Designing a nanobody against Clostridium thioredoxin

The target is a thioredoxin from Clostridium, one of a family of small redox proteins. The site combines a strand edge with the helices and loops beside it.

Target sequence: MVKDIFDSNFKEEVLECDKPVVVEFFATWCPHCKALAPVLEKVSEETEGVKFVRMDIDQNLESVRRFNIESTPTLIIFENGEIVDANIGFLPRRQLVDFIQANI

Starting nanobody: QVQLVESGGGLVQAGGSLRLSCAASGFTFTIIQMYWYRQAPGKEREWVAAISVRRGKPRYADSVKGRFTISRDNAKNTVYLQMNSLKPEDTAVYYCNVNAIDSGGRLYEYWGQGTQVTVSA

Modelled complex:
Amino acid sequence: MVKDIFDSNFKEEVLECDKPVVVEFFATWCPHCKALAPVLEKVSEETEGVKFVRMDIDQNLESVRRFNIESTPTLIIFENGEIVDANIGFLPRRQLVDFIQANI
Amino acid sequence: QVQLVESGGGLVQAGGSLRLSCAASGFTFTIIQMYWYRQAPGKEREWVAAISVRRGKPRYADSVKGRFTISRDNAKNTVYLQMNSLKPEDTAVYYCNVNAIDSGGRLYEYWGQGTQVTVSA
């Protein structure tokens, strides 16, 4: 499951989480984000011990500014409150799975 | 100034080997991921290999798996691509790509100039 989160709960949902967290920055109007959504959902169901969340860039301007999000989709992986990896732009399913698995 | 400098390209016969290097310099930001991409004339740029700086785990496109090896020199912010059993379809400009973060967690992407690899039949 990929949970929608917001600036108001980012600290609790991501920085204070005791599991690795995959954060997708997306936009509802972004064609690549629409294509990625079902892939990310399926990966989230197949990956144990990892939390998956997403943030709409139009609703979360503080995080967009904080992380310098300039394109969508952008994936950031957090562990113990720190960024451990990121991918800017679209990844096909296999590359998405490999990116996540390299960082958990 | 941030610089990514690729080297090691050239002309090689099919079945041969080349070793590409990408030296990253001038970074005040933390490099987190290093990639190799390639682009053949008239084709879209494609991902070839990646290595996570923190985890050191390599990843490869299916078309090169078992033939190419990505590695990193931890001391020099240099990434390598050892290319073995080269095929004419590996002919392309190979690009180094780096994702980095600053102290505030802001993301940055950098590209090298590219190095030509030509594999003759």

Residues are numbered sequentially along each chain, without an antibody numbering scheme. On the target, the strand runs through I83, V84, D85, A86, N87 and I88, with R66, F67 and N68 on one flank and the helix from R94 to N103 on the other. Every structure and outcome here is a prediction, and none rests on a binding measurement. Each candidate makes swaps in the nanobody and is compared with the incumbent, the best design so far.

1. Y35M, R55F, N99Y and R106P together are expected to help. In CDR3, Y99 lies along target A86, N87 and I88, hydrogen bonding to the I88 backbone where asparagine reached that of A86. In CDR2, F55 trades a salt bridge to target E79 for packing against V84 and N103. M35 gives up a hydrogen bond to target N87, and P106 only grazes the region that arginine gripped. No swap can take sole credit, and all four are carried forward.

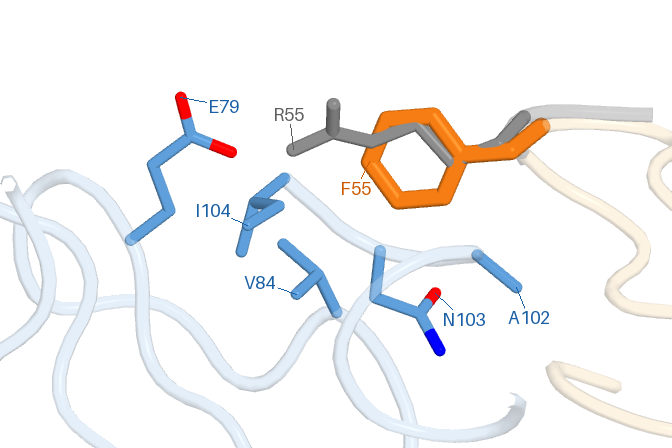
R55F near target E79, V84 and N103, with the old side chain in gray, the new one in orange and target residues in blue. Throughout, dashed lines are the polar contacts of just the one model drawn; the text goes by what most predictions agree on, which may be fewer bonds.

2. I32L, in CDR1, is predicted to be helpful. Isoleucine rests on target D85, while leucine also reaches I83. Branching farther from the backbone may let it cover more of this nonpolar neighbor. L32 joins the incumbent.

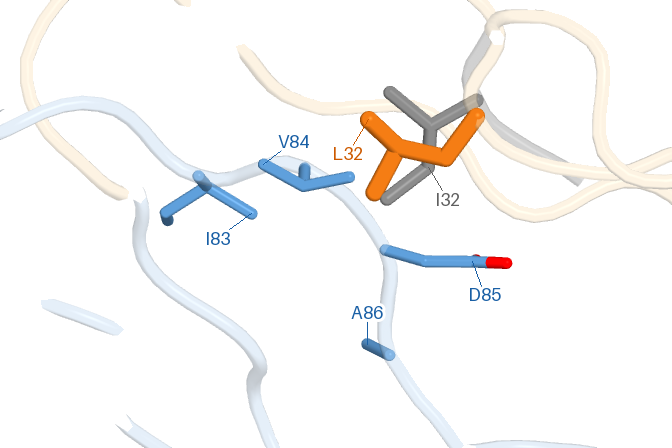
I32L beside target I83, V84 and D85.

3. L32Y, Q33A, G105M and L107V are expected to hurt badly. No reliable pose emerges, so only the old contacts offer clues. Alanine cannot make Q33's side-chain hydrogen bond to target D85, valine shortens the leucine lying on target A86 and I88, and the other swaps add bulk near target I83. Any of these could be responsible.

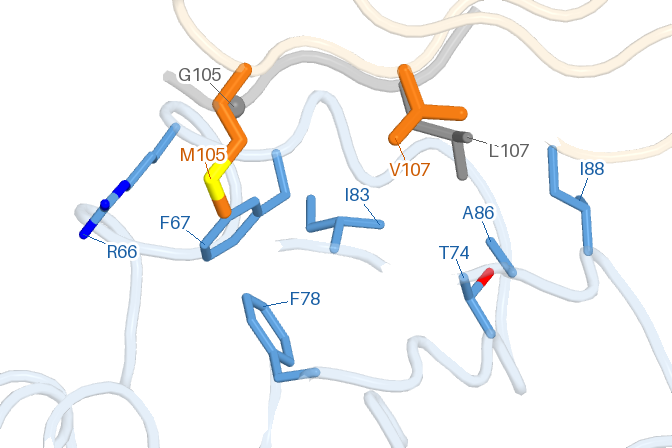
L107V and G105M overlaid on the incumbent's pose, near target F67, I83, A86 and I88.

4. R59S is predicted to be very harmful. This CDR2 arginine lies across D98 and F99 of the target helix, and serine touches only D98. Arginine's long stem makes a useful packing surface, which serine is probably too short to replace.

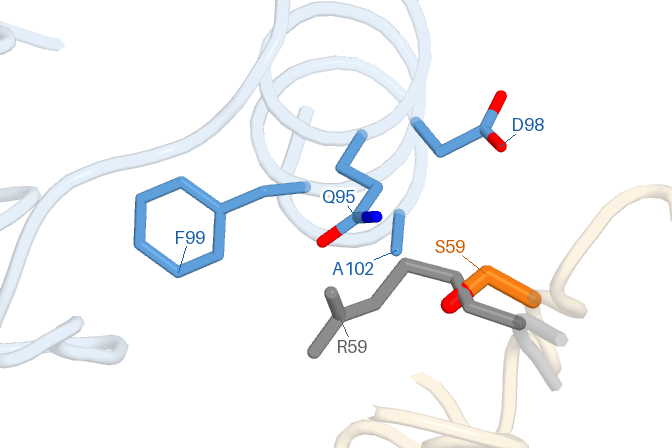
R59S facing target D98, F99 and A102.

5. Q33H, F55I, L107D and E109Y are expected to hurt severely. The model cannot place this candidate with confidence. Aspartate at 107 would put a charge against nonpolar target A86 and I88, a plausible liability. But Q33's hydrogen bonds, F55's contact with target N103 and E109's with target I88 are all at stake too.

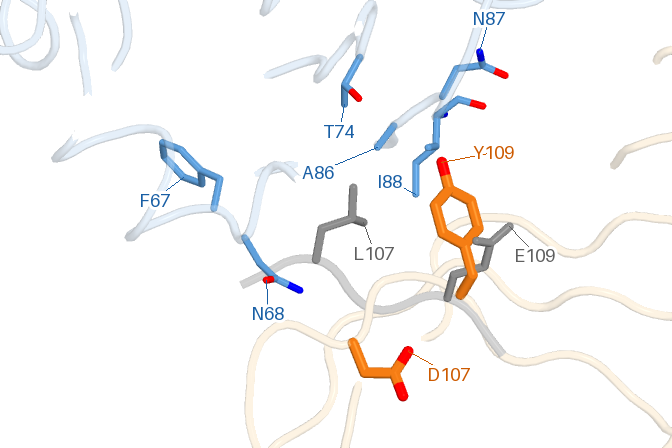
L107D and E109Y overlaid on the incumbent's pose, near target F67, N68 and I88.

6. P106G is expected to help greatly. Proline barely brushes the target, whereas glycine forms a main-chain hydrogen bond with the backbone of target R66, and the nanobody's Y108 settles against target N68. Glycine restores the amide hydrogen that proline lacks and allows more backbone angles, which probably lets CDR3 fit this flank. The swap is kept.

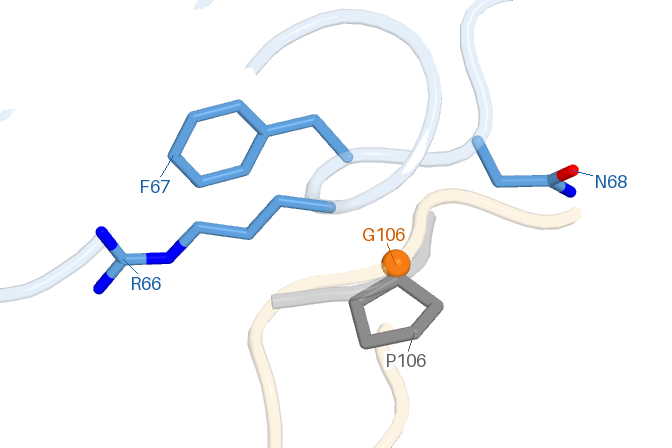
P106G alongside target R66, F67 and N68.

7. M35Y, restoring the original CDR1 residue, is predicted to be strongly harmful. Methionine has no steady target contact, and tyrosine regains the hydrogen bond to target N87. However, the nanobody's Q33 loses its bond to the target A86 backbone, and F55 leaves target V84. The ring may disturb how the neighboring loops sit, costing more than its hydrogen bond returns.

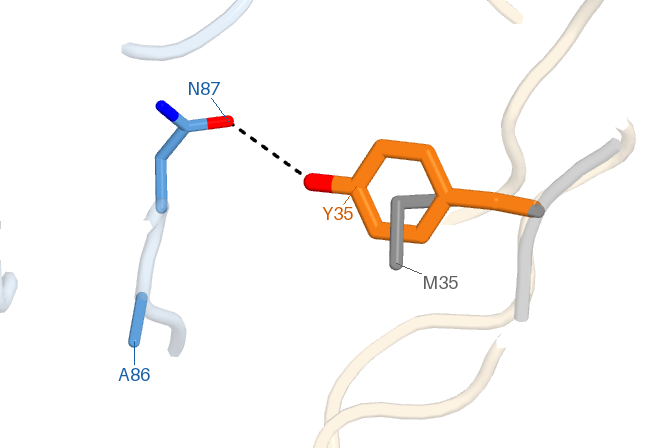
M35Y near target A86 and N87.

8. With Q33V alone, the change is expected to hurt a great deal. Glutamine hydrogen bonds to target D85 and the backbone of A86; with valine, no dependable pose is found. Valine's side chain has no hydrogen bond donor, which suggests that the D85 carboxylate needs a polar partner here.

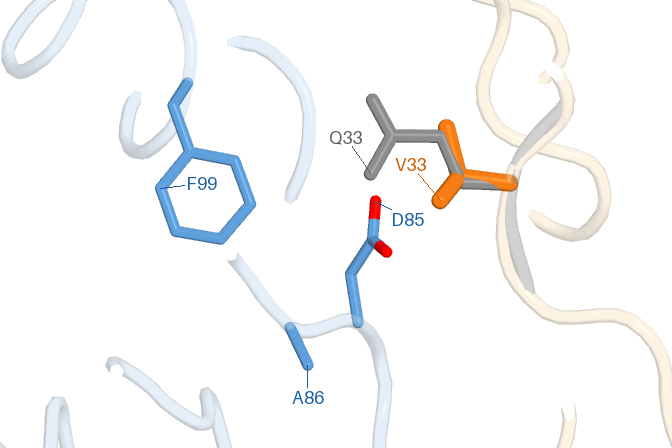
Q33V overlaid on the incumbent's pose, near target D85, A86 and F99.

9. F55Y, Y99N, G105F and Y108L are predicted to be very harmful. There are gains: Y55 hydrogen bonds to target E79, F105 rests on F67 and I83, and L107 reaches I76. But N99 gives up tyrosine's packing along the strand, L108 scarcely meets target N68, and L107 leaves target I88. The hydrogen bonds from Q33 to target D85 and from G106 to target R66 also disappear. These losses seem to dominate, though the blame cannot be divided.

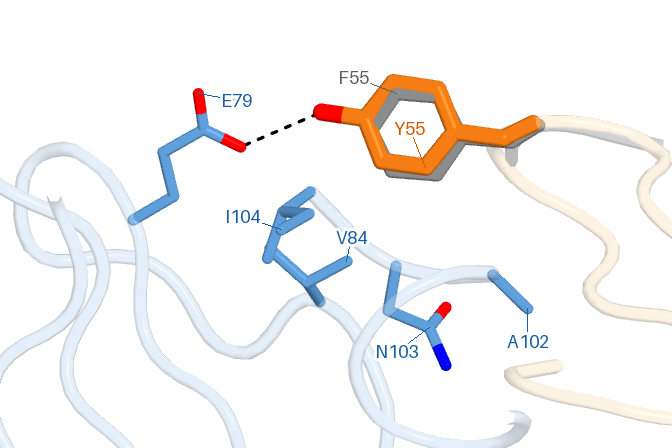
F55Y near target E79, V84 and N103.

10. L32N is expected to hurt badly. Asparagine finds a hydrogen bond to the backbone of target V84 but surrenders leucine's packing on I83 and D85. A small amide pays to shed its water, and apparently makes a poor substitute for a nonpolar side chain here.

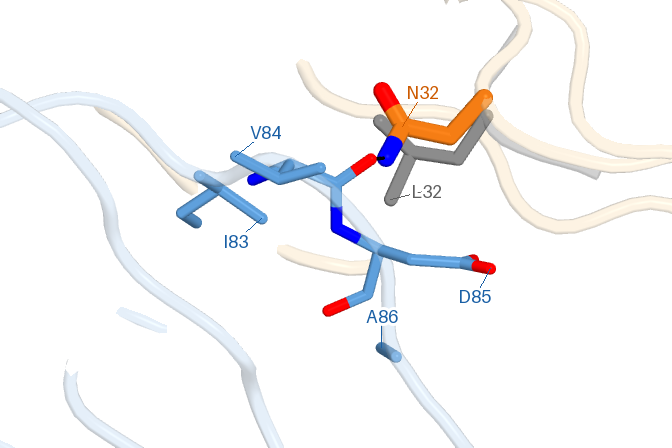
L32N beside target I83, V84 and D85.

11. The pair F55L and R59H is predicted to be harmful. L55 keeps target N103 and reaches I104 but leaves V84, while H59 keeps target D98 and F99 but leaves A102. The nanobody's K57 gains a hydrogen bond to the target I104 backbone, and G106 loses its bond to target R66. Both new side chains are smaller and may cover their patches less well.

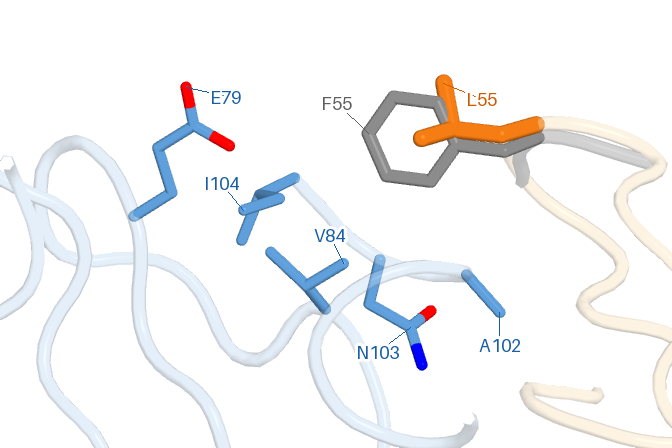
F55L near target V84, N103 and I104.

12. R54K and I101V are predicted to be harmless, with no real gain. In CDR2, lysine rests on target V84 as arginine did, and in CDR3, valine keeps isoleucine's contact with target I83. Both swaps preserve the side chain's character, which probably explains the tolerance. The incumbent stays.

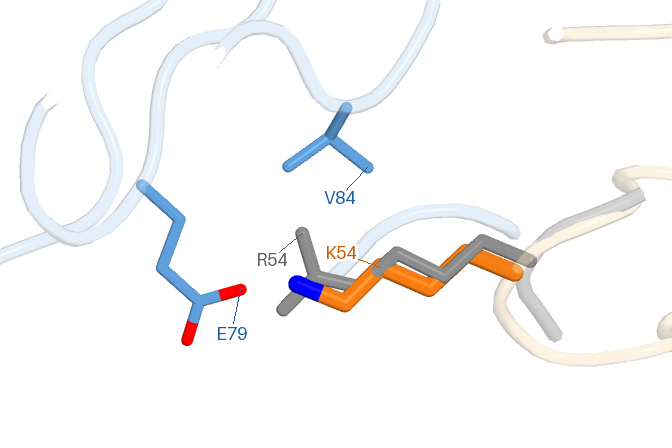
R54K near target E79 and V84.

13. K57Y with R59F is expected to hurt. The rings keep the old partners, target A102 for Y57 and target D98, F99 and A102 for F59. Elsewhere, Q33 and G106 lose their hydrogen bonds to the backbones of target A86 and R66. Local packing does not explain the result; removing positive charge near an acidic surface may contribute.

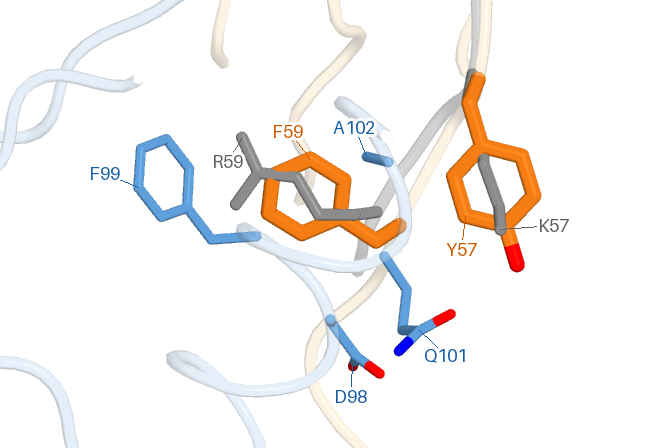
R59F and K57Y facing target D98, F99 and A102.

14. L32F, S52Y, G104N and G105A are predicted to be highly harmful. The pose shifts, moving F32 from target I83 and D85 to A86 and I88, while Q33 abandons target D85 for the I88 backbone. Y52 loses serine's hydrogen bond to target N103, and neither glycine replacement makes substantial contact. The nanobody's R54 finds target D85 and the A102 backbone, to little avail. Every swap adds bulk, which may push the nanobody out of register.

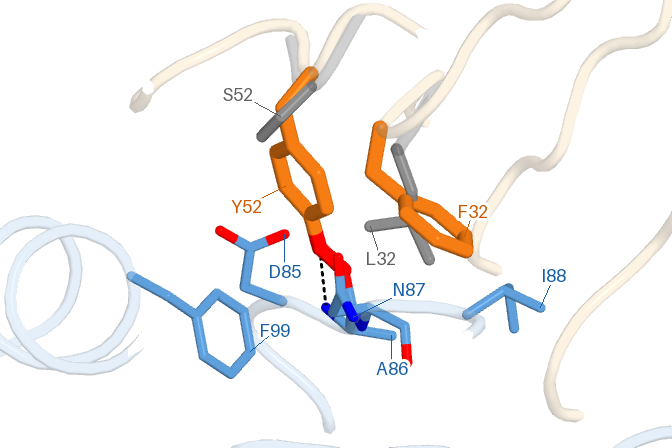
L32F and S52Y, with the old nanobody overlaid on the candidate's pose, near target D85, A86 and I88.

15. G106D is expected to hurt severely. Aspartate rests on target N68, but the main-chain bond to target R66 goes, as does Y108's contact with N68. A new bond from the nanobody's K57 to the target Q101 backbone does not compensate. Aspartate has an amide hydrogen, so glycine's advantage probably lies in its small size or flexibility as well.

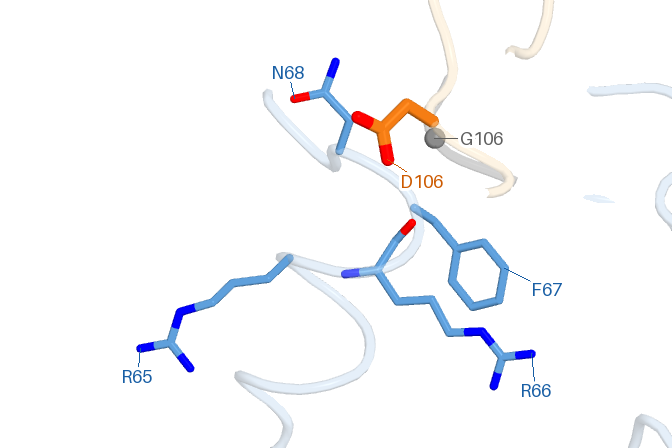
G106D alongside target R66, F67 and N68.

16. L32I and Q33S together are expected to help. I32 gives up target I83 but stays on D85. S33 keeps the hydrogen bond to target D85, while shedding glutamine's packing and its bond to A86. New salt bridges join the nanobody's R54 to target E82 and R59 to target D85, perhaps because serine leaves more room. Leucine was preferred earlier beside Q33, so the two positions may be coupled, though serine is not tested alone. Both swaps are carried forward.

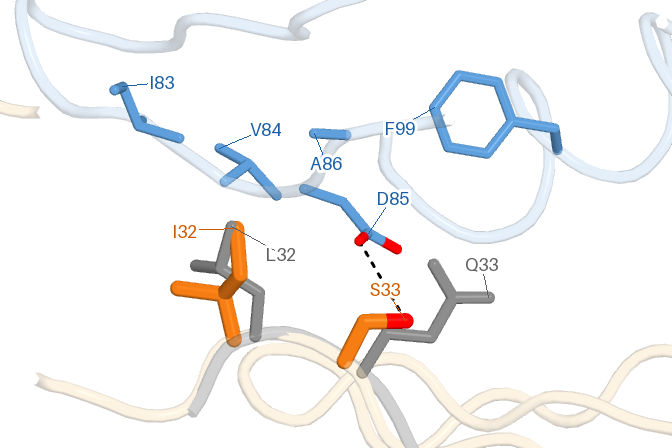
L32I and Q33S beside target I83, D85 and A86.

17. S33D and E109R are predicted to be very harmful. The nanobody adopts a different pose, with D33 on target I88 instead of bonding to D85, and R109 leaving target I88 for a salt bridge with E70. Repulsion between D33 and target D85 is a likely contributor, but the new salt bridge could also favor the displaced pose.

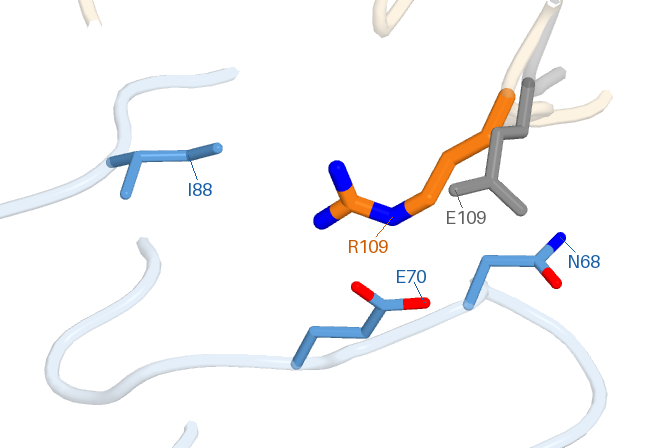
E109R, with the old nanobody overlaid on the candidate's pose, near target N68, E70 and I88.

18. F55E and G106I are expected to hurt greatly. E55 touches target A102 and N103 but leaves V84, and brings negative charge toward an acidic region. I106 rests on target N68 and loses the backbone bond to R66, much as aspartate did. The nanobody also loses R54's salt bridge to target E82, Y60's backbone bond to target R94 and Y108's contact with target N68. Either swap could be costly.

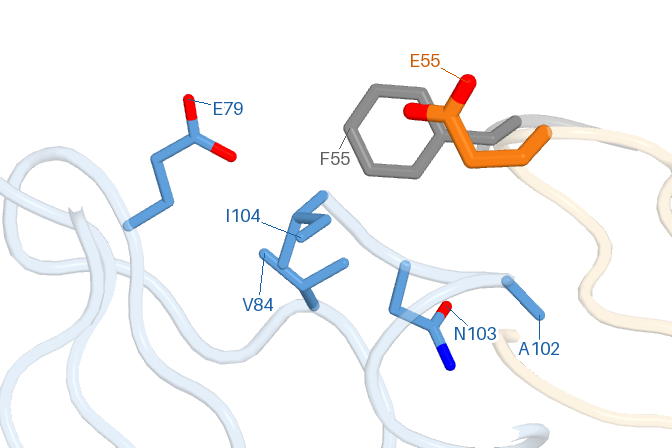
F55E near target V84, A102 and N103.

19. L107N is predicted to be strongly harmful. Leucine lies against target A86 and I88 while its backbone hydrogen bonds to F67 and N68, and with asparagine no trustworthy pose remains. Asparagine has the same backbone groups, so the nonpolar side chain is probably what holds this part of CDR3 in place.

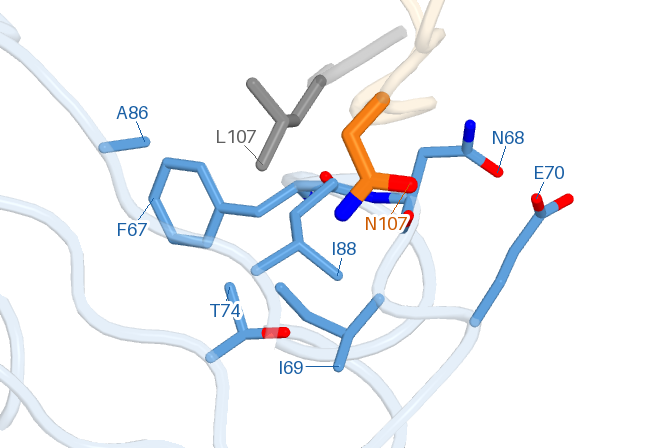
L107N overlaid on the incumbent's pose, near target F67, N68, A86 and I88.

The best design overall is candidate 16, which differs from the start by Q33S, Y35M, R55F, N99Y and R106G. It is predicted to be far better than the starting nanobody, and its modelled interface is confident.

Final nanobody: QVQLVESGGGLVQAGGSLRLSCAASGFTFTIISMMWYRQAPGKEREWVAAISVRFGKPRYADSVKGRFTISRDNAKNTVYLQMNSLKPEDTAVYYCNVYAIDSGGGLYEYWGQGTQVTVSA

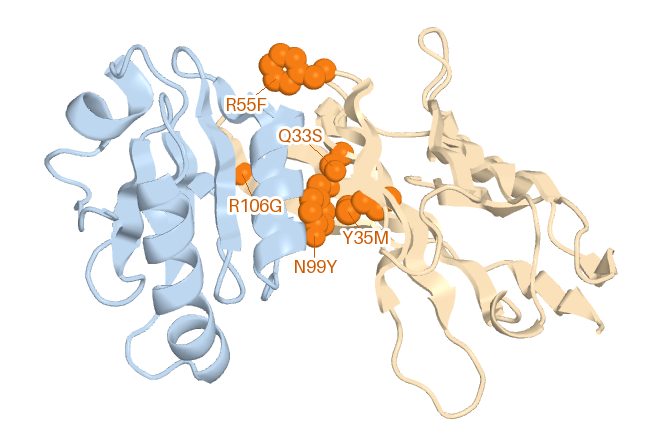
The final complex, with the target in pale blue, the nanobody in pale orange and side chains that differ from the start as orange spheres.

The predictions favor a nanobody that covers the target strand and holds both flanks. In CDR3, they favor glycine at 106 for the backbone bond to target R66, and leucine at 107 against target A86 and I88. Tyrosine at 99 adds packing along the strand, though it is never tested alone. CDR1 does best with an aliphatic residue at 32, a neutral hydrogen bond donor at 33 for target D85, and methionine over tyrosine at 35. In CDR2, they favor arginine at 59, spanning the target helix and pairing with D85. With less direct evidence, they also favor phenylalanine at 55 on target V84 and N103, and a basic residue at 54 near target E79 and E82.

The things to avoid are a polar side chain at 32 or 107, a nonpolar or probably an acidic one at 33, a short one at 59, and replacing the glycine at 106. In these models, a new hydrogen bond seldom pays if it costs existing packing or the contacts of neighboring loops.